Reading an antibody interface with a nitrile hydratase-like protein

The target, a nitrile hydratase alpha/thiocyanate hydrolase gamma domain-containing protein from Paenibacillaceae: MSEAILRNQVIQKAWEDPGFKQRLLTDPKAALQEALGIELPDNITLRTVEEASNEFYLVIPPSPASGVMKTDLTTLSTW

The starting binder, an antibody Fv: VH: EVQLVESGGGLVQPGGSLRLSCAASGFTLSDYWIHWVRQAPGKGLEWVASILQSSGITSYADSVKGRFTISADTSKNTAYLQMNSLRAEDTAVYYCAREKDTALDYWGQGTLVTVSS VL: DIQMTQSPSSLSASVGDRVTITCRASQSVEDNVAWYQQKPGKAPKLLIYSADKLESGVPSRFSGSRSGTDFTLTISSLQPEDFATYYCQQQWLLRVTFGQGTKVEIK

Predicted complex (target, then binder):
Amino acid sequence: MSEAILRNQVIQKAWEDPGFKQRLLTDPKAALQEALGIELPDNITLRTVEEASNEFYLVIPPSPASGVMKTDLTTLSTW
Amino acid sequence: EVQLVESGGGLVQPGGSLRLSCAASGFTLSDYWIHWVRQAPGKGLEWVASILQSSGITSYADSVKGRFTISADTSKNTAYLQMNSLRAEDTAVYYCAREKDTALDYWGQGTLVTVSS
Amino acid sequence: DIQMTQSPSSLSASVGDRVTITCRASQSVEDNVAWYQQKPGKAPKLLIYSADKLESGVPSRFSGSRSGTDFTLTISSLQPEDFATYYCQQQWLLRVTFGQGTKVEIK
Repeated sequence: MSEAILRNQVIQKAWEDPGFKQRLLTDPKAALQEALGIELPDNITLRTVEEASNEFYLVIPPSPASGVMKTDLTTLSTW
Repeated sequence: EVQLVESGGGLVQPGGSLRLSCAASGFTLSDYWIHWVRQAPGKGLEWVASILQSSGITSYADSVKGRFTISADTSKNTAYLQMNSLRAEDTAVYYCAREKDTALDYWGQGTLVTVSS
Repeated sequence: DIQMTQSPSSLSASVGDRVTITCRASQSVEDNVAWYQQKPGKAPKLLIYSADKLESGVPSRFSGSRSGTDFTLTISSLQPEDFATYYCQQQWLLRVTFGQGTKVEIK
């Protein structure tokens, strides 16, 4: 499963399950572990936001010299 | 050219431990989801655990959570399944498999784990 | 977890028959369904991925389809090498579930 596919499935679950959405916005790593058994490494921080209408986020990824490349200027970093 | 080879299966008593290995060749293991899937004698397929080493993400079936640990060693192009607190119901052939688009496109030959007194 | 209810559990068929095996997912998994063939003593072999895409090297007599949460594997003209057990599989939110299997035997 690509990380993009998993990310989209998690978003869809959040749309369908208000309890999961609330936990995902409060403590996303715990939400994923408790609801789905998905474990992220301790050195990774996952942050979540809920977009309101007319609200936009500009996500600035690490420089390409860090070995991480992002081309999407308006979305959260790929998980 | 893509190949997965499991090893480390054997006979073990209930409560015992065993570590399985999945040696990969023909691809960089850390770039793919690797899954462990088991099959009890005469039974169907049961997913056990998954890892994407490049991101460090793992996932476990409820039946093994807390007892099994999936890991990988990039330098050896090998994934592992550490199995602790083994029970009779863990008796199975254990396969490792590579994922493509939510499907498992390459499987090893399997290694038999027998948990018996 | 999402259940995959596979039917039939077994069937008997003759060479040349059209064979249909179905799986129903208990929730939507979109197109994230695969089909496998397994012969005794061997690992499963991928036939169909993404519900309807044929894996490289798999004969064109195999096909897959989706209608909502109902998934179908079809063998258009059964060959002697097709007598095996078939499994469907879904993956959603990294959790993987297989159907119970369908054994296809010689009539």

The site combines helical residues (S2, E3, I5, L6, Q9, V10, Q12, K13, E16, L36) with loop residues (G37 to P41, I44). Target residues carry no prefix, while H: and L: mark the binder's heavy and light chains, each numbered sequentially rather than by an antibody scheme. Initially, CDR-L3 lies against the helices, H:T58 pairs backbones with E39, and H:W33 and H:E99 hold M1.

All structures and outcomes here are computed rather than measured, so real binding may differ. Each mutant is built on and compared with the reference, the best design so far.

1. Problem: Is the binder predicted to be worse after H:E99->M in CDR-H3? Solution: No, it binds about the same, and the reference stays. Methionine still touches M1 and hydrogen-bonds to it through the backbone, suggesting that the acid is dispensable. L:Q91 gains a hydrogen bond to Q9, while L:R95 loses one to L36 and other packing on M1 lapses.

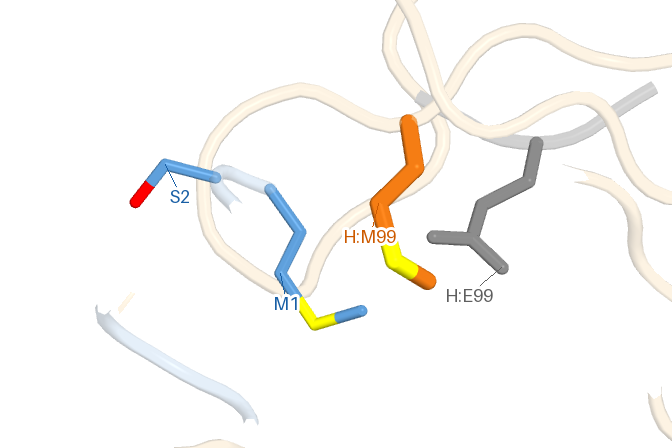
H:E99->M near M1 and S2, with the old side chain gray, the new one orange and target residues blue. Dashes in these pictures mark polar contacts in a single prediction; the discussion ignores those that don't recur across predictions.

2. Problem: Do H:L52->I (CDR-H2), L:N32->S (CDR-L1) and L:R95->S (CDR-L3) bring stronger predicted binding? Solution: No, binding weakens. The first two positions only graze E3 and Q9, before and after. Short serine loses the arginine's packing and hydrogen bond with L36, the likeliest cost.

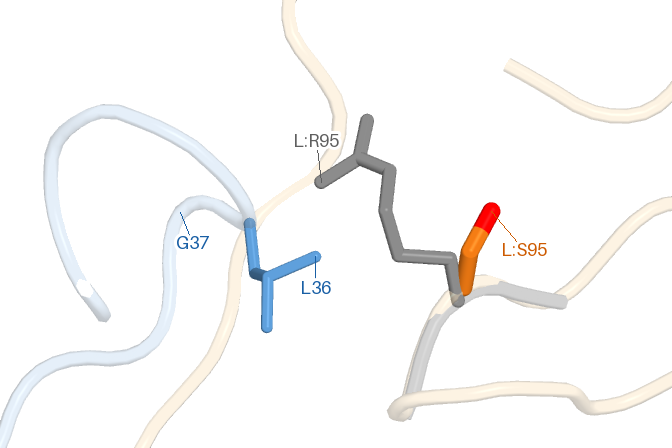
L:R95->S near L36 and G37.

3. Problem: Would H:S55->V (CDR-H2) and L:L93->E (CDR-L3) strengthen the modelled grip? Solution: No, they weaken it greatly, leaving no reliable placement on the target. H:S55 only skims E3 and P41, but L:L93 nestles among Q9, V10, K13 and L36. A charge probably suits that largely greasy patch poorly.

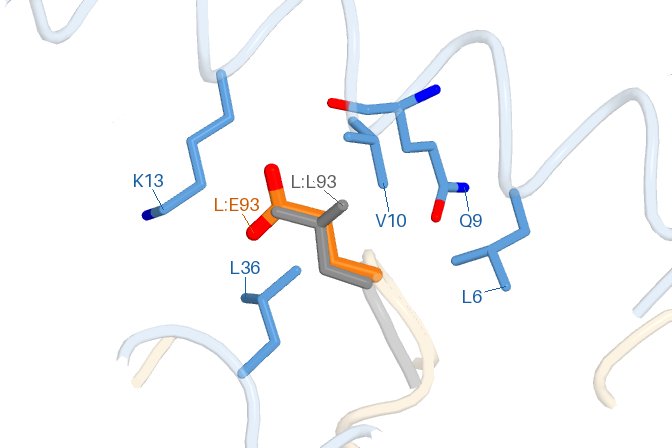
L:L93->E among L6, Q9, V10, K13 and L36.

4. Problem: Would H:L52->F and H:G56->I, both in CDR-H2, make predicted binding worse or better? Solution: Worse. The larger side chains turn glancing contacts into packing on E3 and P41, while H:T102 leaves M1. Added contact does not explain the decline; the loop may need glycine's flexibility.

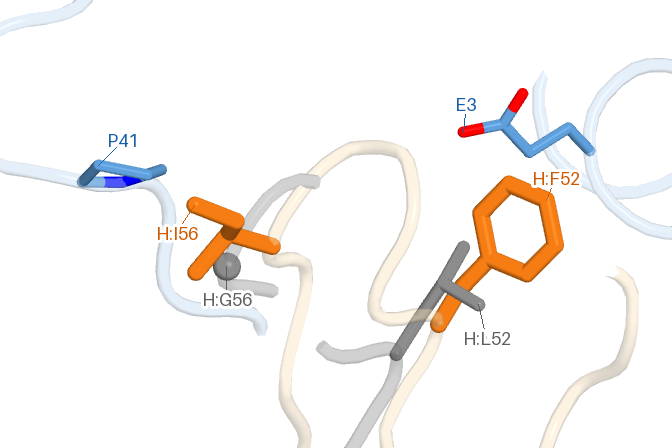
H:G56->I and H:L52->F near E3 and P41.

5. Problem: Is the binder expected to be worse after H:S59->L (CDR-H2) and L:L93->K? Solution: Yes, far worse, and its position becomes uncertain. H:S59 only brushes L36 to I38. Lysine replaces the well-packed leucine with a positive charge near K13, so the patch seems to welcome neither sign of charge.

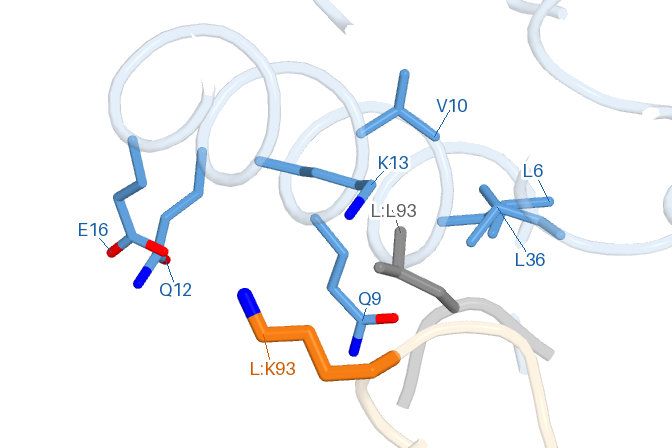
L:L93->K overlaid on the reference pose, near V10, K13, E16 and L36.

6. Problem: Do H:Q53->P and H:S55->R (CDR-H2), with L:Q91->N (CDR-L3), bring stronger predicted binding? Solution: Yes, and this mutant becomes the reference. Arginine reaches E3 to pack and form a salt bridge, while position H:53 still makes no lasting contact. L:N91 and H:W33 leave M1, H:E99 loses its hydrogen bond there, and H:W33 now engages S2 and L6. The charge pair plausibly helps, but no swap is tested alone.

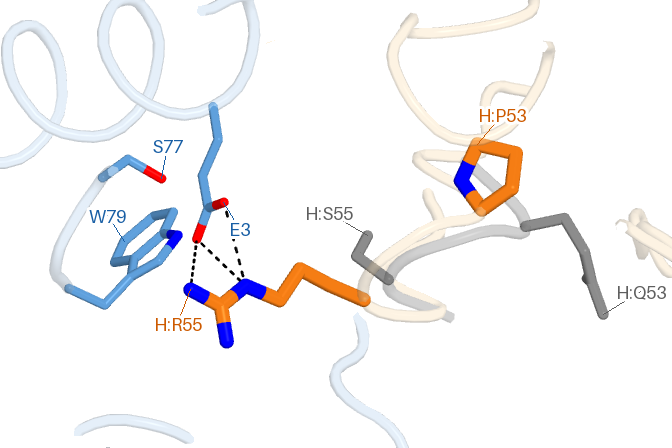
H:S55->R and H:Q53->P near E3, S77 and W79.

7. Problem: Would H:R55->K and L:E30->Q (CDR-L1) strengthen the modelled grip? Solution: No, it stays roughly where it is, and the reference stands. Lysine packs on E3 without the salt bridge, and glutamine grazes Q12 as glutamate does. A long positive side chain may suffice at H:55, unless the swaps offset each other.

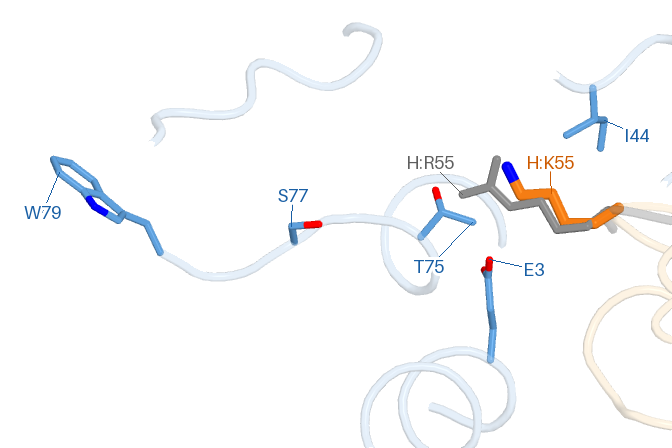
H:R55->K near E3, I44 and W79.

8. Problem: Would H:S59->T and L:L93->N make predicted binding worse or better? Solution: Much worse, with no dependable docking. Threonine is a modest change at a light contact with L36 and G37. Suspicion falls on asparagine, which is neutral but probably too polar to replace leucine against V10 and L36.

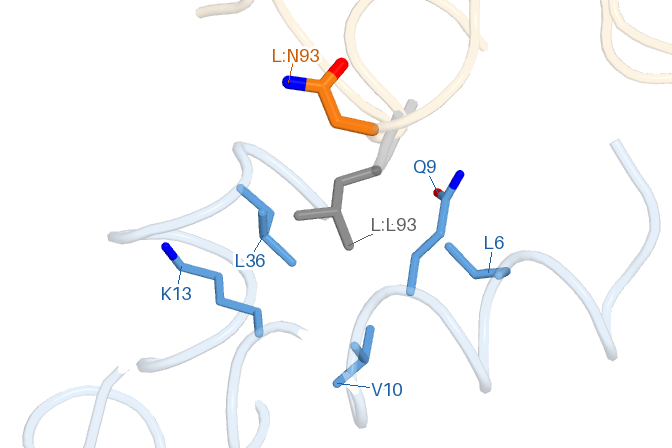
L:L93->N near Q9, V10, K13 and L36.

9. Problem: Is the binder predicted to be worse after H:G56->S, H:T102->D (CDR-H3) and L:L93->D? Solution: Yes, far worse, with no trustworthy bound arrangement. Acids replace both the threonine resting on I5 and the leucine against V10 and L36. Either could be costly beside hydrophobic residues, and losing the glycine may contribute.

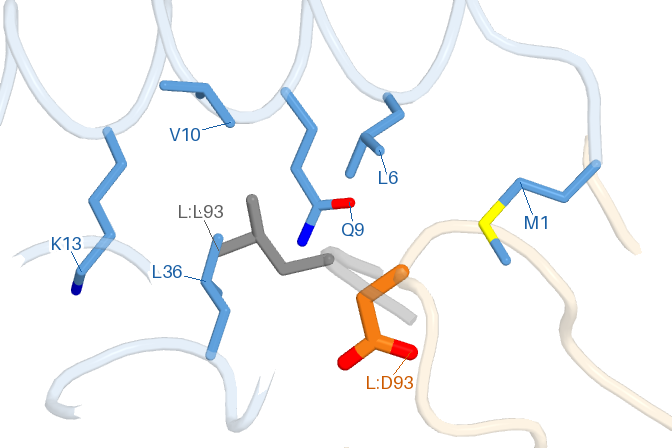
L:L93->D near L6, V10, K13 and L36.

10. Problem: Do H:G56->L, H:S59->D and L:L94->V (CDR-L3) bring stronger predicted binding? Solution: No, binding weakens. All three pack more closely: leucine on P41, aspartate on G37 and I38, and valine on L6 and I38. However, L:E30 now lies near the like-charged E16. That repulsion, an acid against I38 or the missing glycine could outweigh the packing.

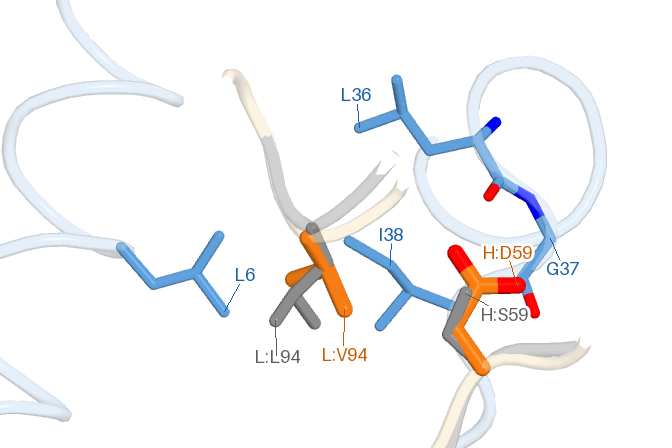
L:L94->V and H:S59->D near L6, L36, G37 and I38.

11. Problem: Would H:L52->T and H:I57->Y, both in CDR-H2, strengthen the modelled grip? Solution: No, they weaken it. Tyrosine keeps isoleucine's contact with L40, but the smaller threonine gives up packing on E3, and H:W33 loses its hydrogen bond to S2. Looser contact with the start of the helix may be responsible.

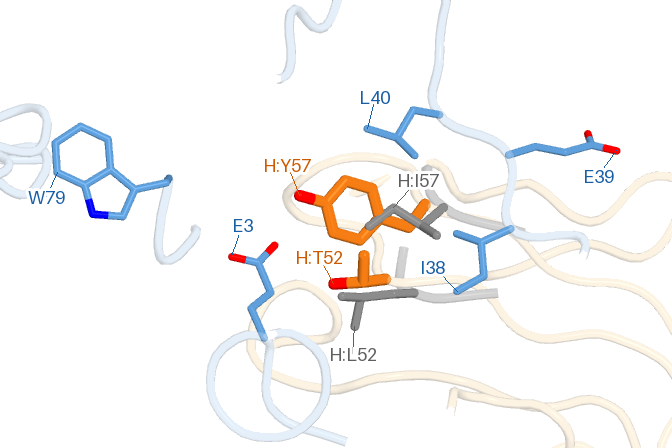
H:I57->Y and H:L52->T near E3, I38 and L40.

12. Problem: Would L:L93->I alone make predicted binding worse or better? Solution: Worse. Isoleucine keeps the backbone hydrogen bond to Q9 and packs on Q9, K13 and L36, but trades V10 for L6, while L:E30 approaches E16. Since the two residues differ only in branching, shape appears to matter here as well as hydrophobicity.

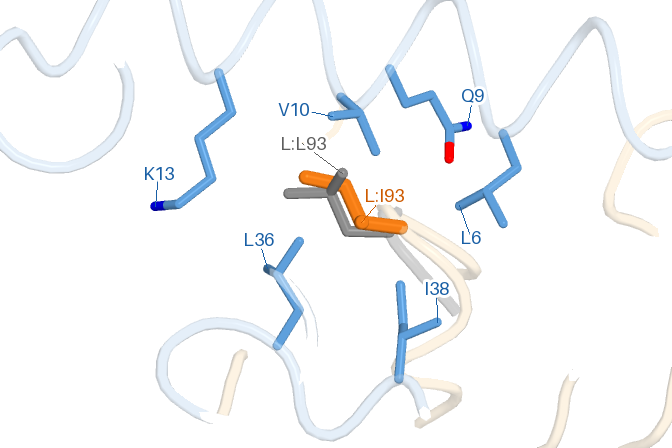
L:L93->I among L6, Q9, V10, K13 and L36.

13. Problem: Is the binder expected to be worse after H:R55->H and H:I57->K? Solution: Yes, it binds worse. Histidine touches E3 without a salt bridge. Lysine keeps L40 and adds packing and a hydrogen bond to W79. The mostly neutral histidine may suit E3 poorly, or lysine's charge may be unwelcome beside L40.

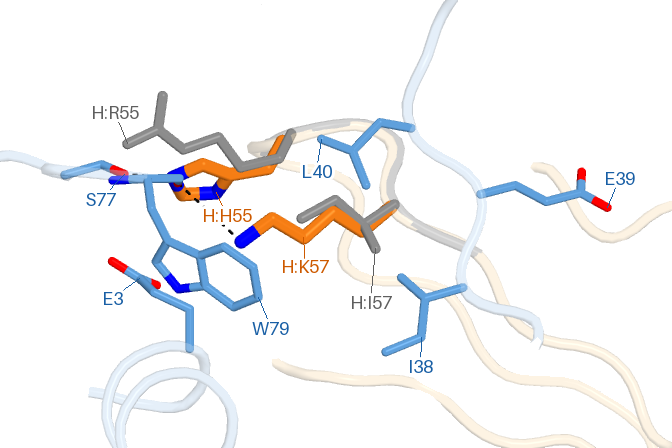
H:I57->K and H:R55->H near E3, L40 and W79.

14. Problem: Do L:L93->Q and L:R95->G bring stronger predicted binding? Solution: No, binding weakens sharply and no convincing complex emerges. L:R95 only brushes L36 in this reference, so a polar amide replacing the packed leucine is the likelier cause, though glycine could also loosen CDR-L3.

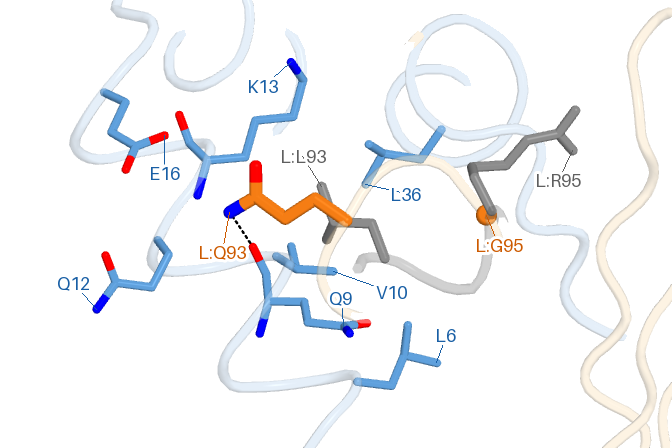
L:L93->Q and L:R95->G near Q9, V10, K13 and L36.

15. Problem: Would H:L52->Y and L:L93->R strengthen the modelled grip? Solution: No, they weaken it greatly. Tyrosine still packs on E3. Arginine forms a salt bridge with E16, but sits near positive K13 and loses packing on Q9 and V10. H:R55 and L:W92 also lose packing, on E3 and Q12. The new bridge apparently cannot repay these losses.

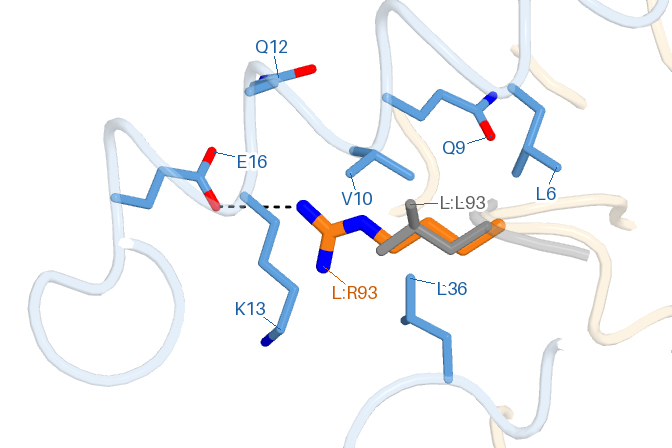
L:L93->R near Q9, V10, K13 and E16.

16. Problem: Would H:I57->M and L:E30->K make predicted binding worse or better? Solution: Better, and this mutant becomes the reference. Flexible, nonpolar methionine maintains packing on L40. Lysine replaces an acid that only skims Q12 and forms a salt bridge with E16. Framework H:K65 also pairs with E39, although H:W33 loses its hydrogen bond to S2. The charge reversal is a plausible cause, but is not isolated.

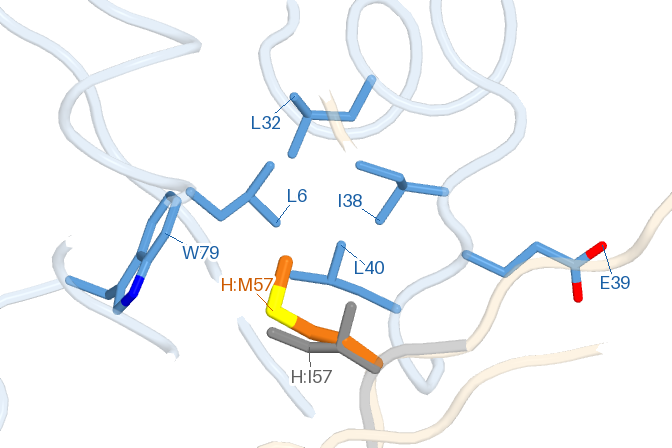
H:I57->M near I38, E39, L40 and W79.

17. Problem: Is the binder predicted to be worse after H:R55->L, H:G56->M and H:S59->Y? Solution: Yes, far worse. Leucine abandons E3 and only grazes P41 and I44, while methionine packs on P41. Tyrosine rests on G37 but loses serine's hydrogen bond to that backbone, and H:Y60 leaves E39. H:D31 also nears the like-charged D72. Greasy bulk seems a poor substitute for these polar contacts.

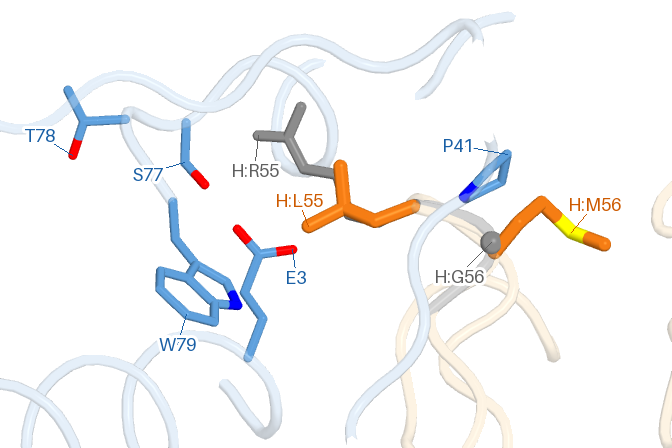
H:R55->L and H:G56->M near E3, P41 and W79.

18. Problem: Does H:W33->F in CDR-H1 bring stronger predicted binding? Solution: Yes, and it is carried forward. Phenylalanine packs on S2 and L6 as tryptophan does, and L:L94 gains packing on L6, while the H:S59 hydrogen bond to G37 and the H:K65 bridge to E39 disappear. Tryptophan makes no hydrogen bond to the target in the reference, so the smaller ring may give up little and fit more easily.

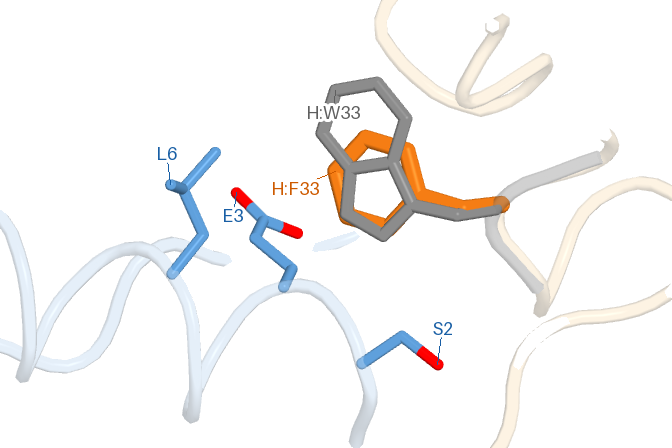
H:W33->F near S2, E3 and L6.

Mutant 18 is the best design overall, with far better predicted binding than the start and a confidently modelled interface. It carries H:W33->F, H:Q53->P, H:S55->R, H:I57->M, L:E30->K and L:Q91->N.

Its sequence: VH: EVQLVESGGGLVQPGGSLRLSCAASGFTLSDYFIHWVRQAPGKGLEWVASILPSRGMTSYADSVKGRFTISADTSKNTAYLQMNSLRAEDTAVYYCAREKDTALDYWGQGTLVTVSS VL: DIQMTQSPSSLSASVGDRVTITCRASQSVKDNVAWYQQKPGKAPKLLIYSADKLESGVPSRFSGSRSGTDFTLTISSLQPEDFATYYCQQNWLLRVTFGQGTKVEIK

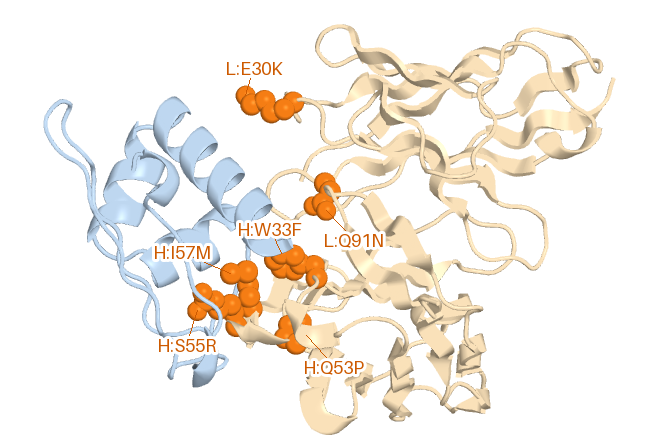
The final complex, with the target pale blue, the binder pale orange and side chains that differ from the start as orange spheres.

The predictions favor a hydrophobic center, led by leucine at L:93 against Q9, V10, K13 and L36. Even isoleucine falls short there. Around it, the best design places L:W92 on Q9 and Q12, L:L94 on L6 and I38, and H:M57 on I38 and L40, with phenylalanine preferred to tryptophan at H:33 against S2 and L6. Hydrogen bonds link H:T58 to E39, H:E99 to S2, and both L:N32 and the L:L93 backbone to Q9.

At the edges, the predictions favor long positive side chains facing the target's acids: arginine or perhaps lysine at H:55 for E3, and lysine at L:30 for E16. They disfavor charged or polar residues at L:93 most strongly. Every mutant replacing H:L52, H:G56 or H:S59 also fares worse, though always with other swaps present, so keeping those residues is prudent and adding bulk merely for contact is best avoided.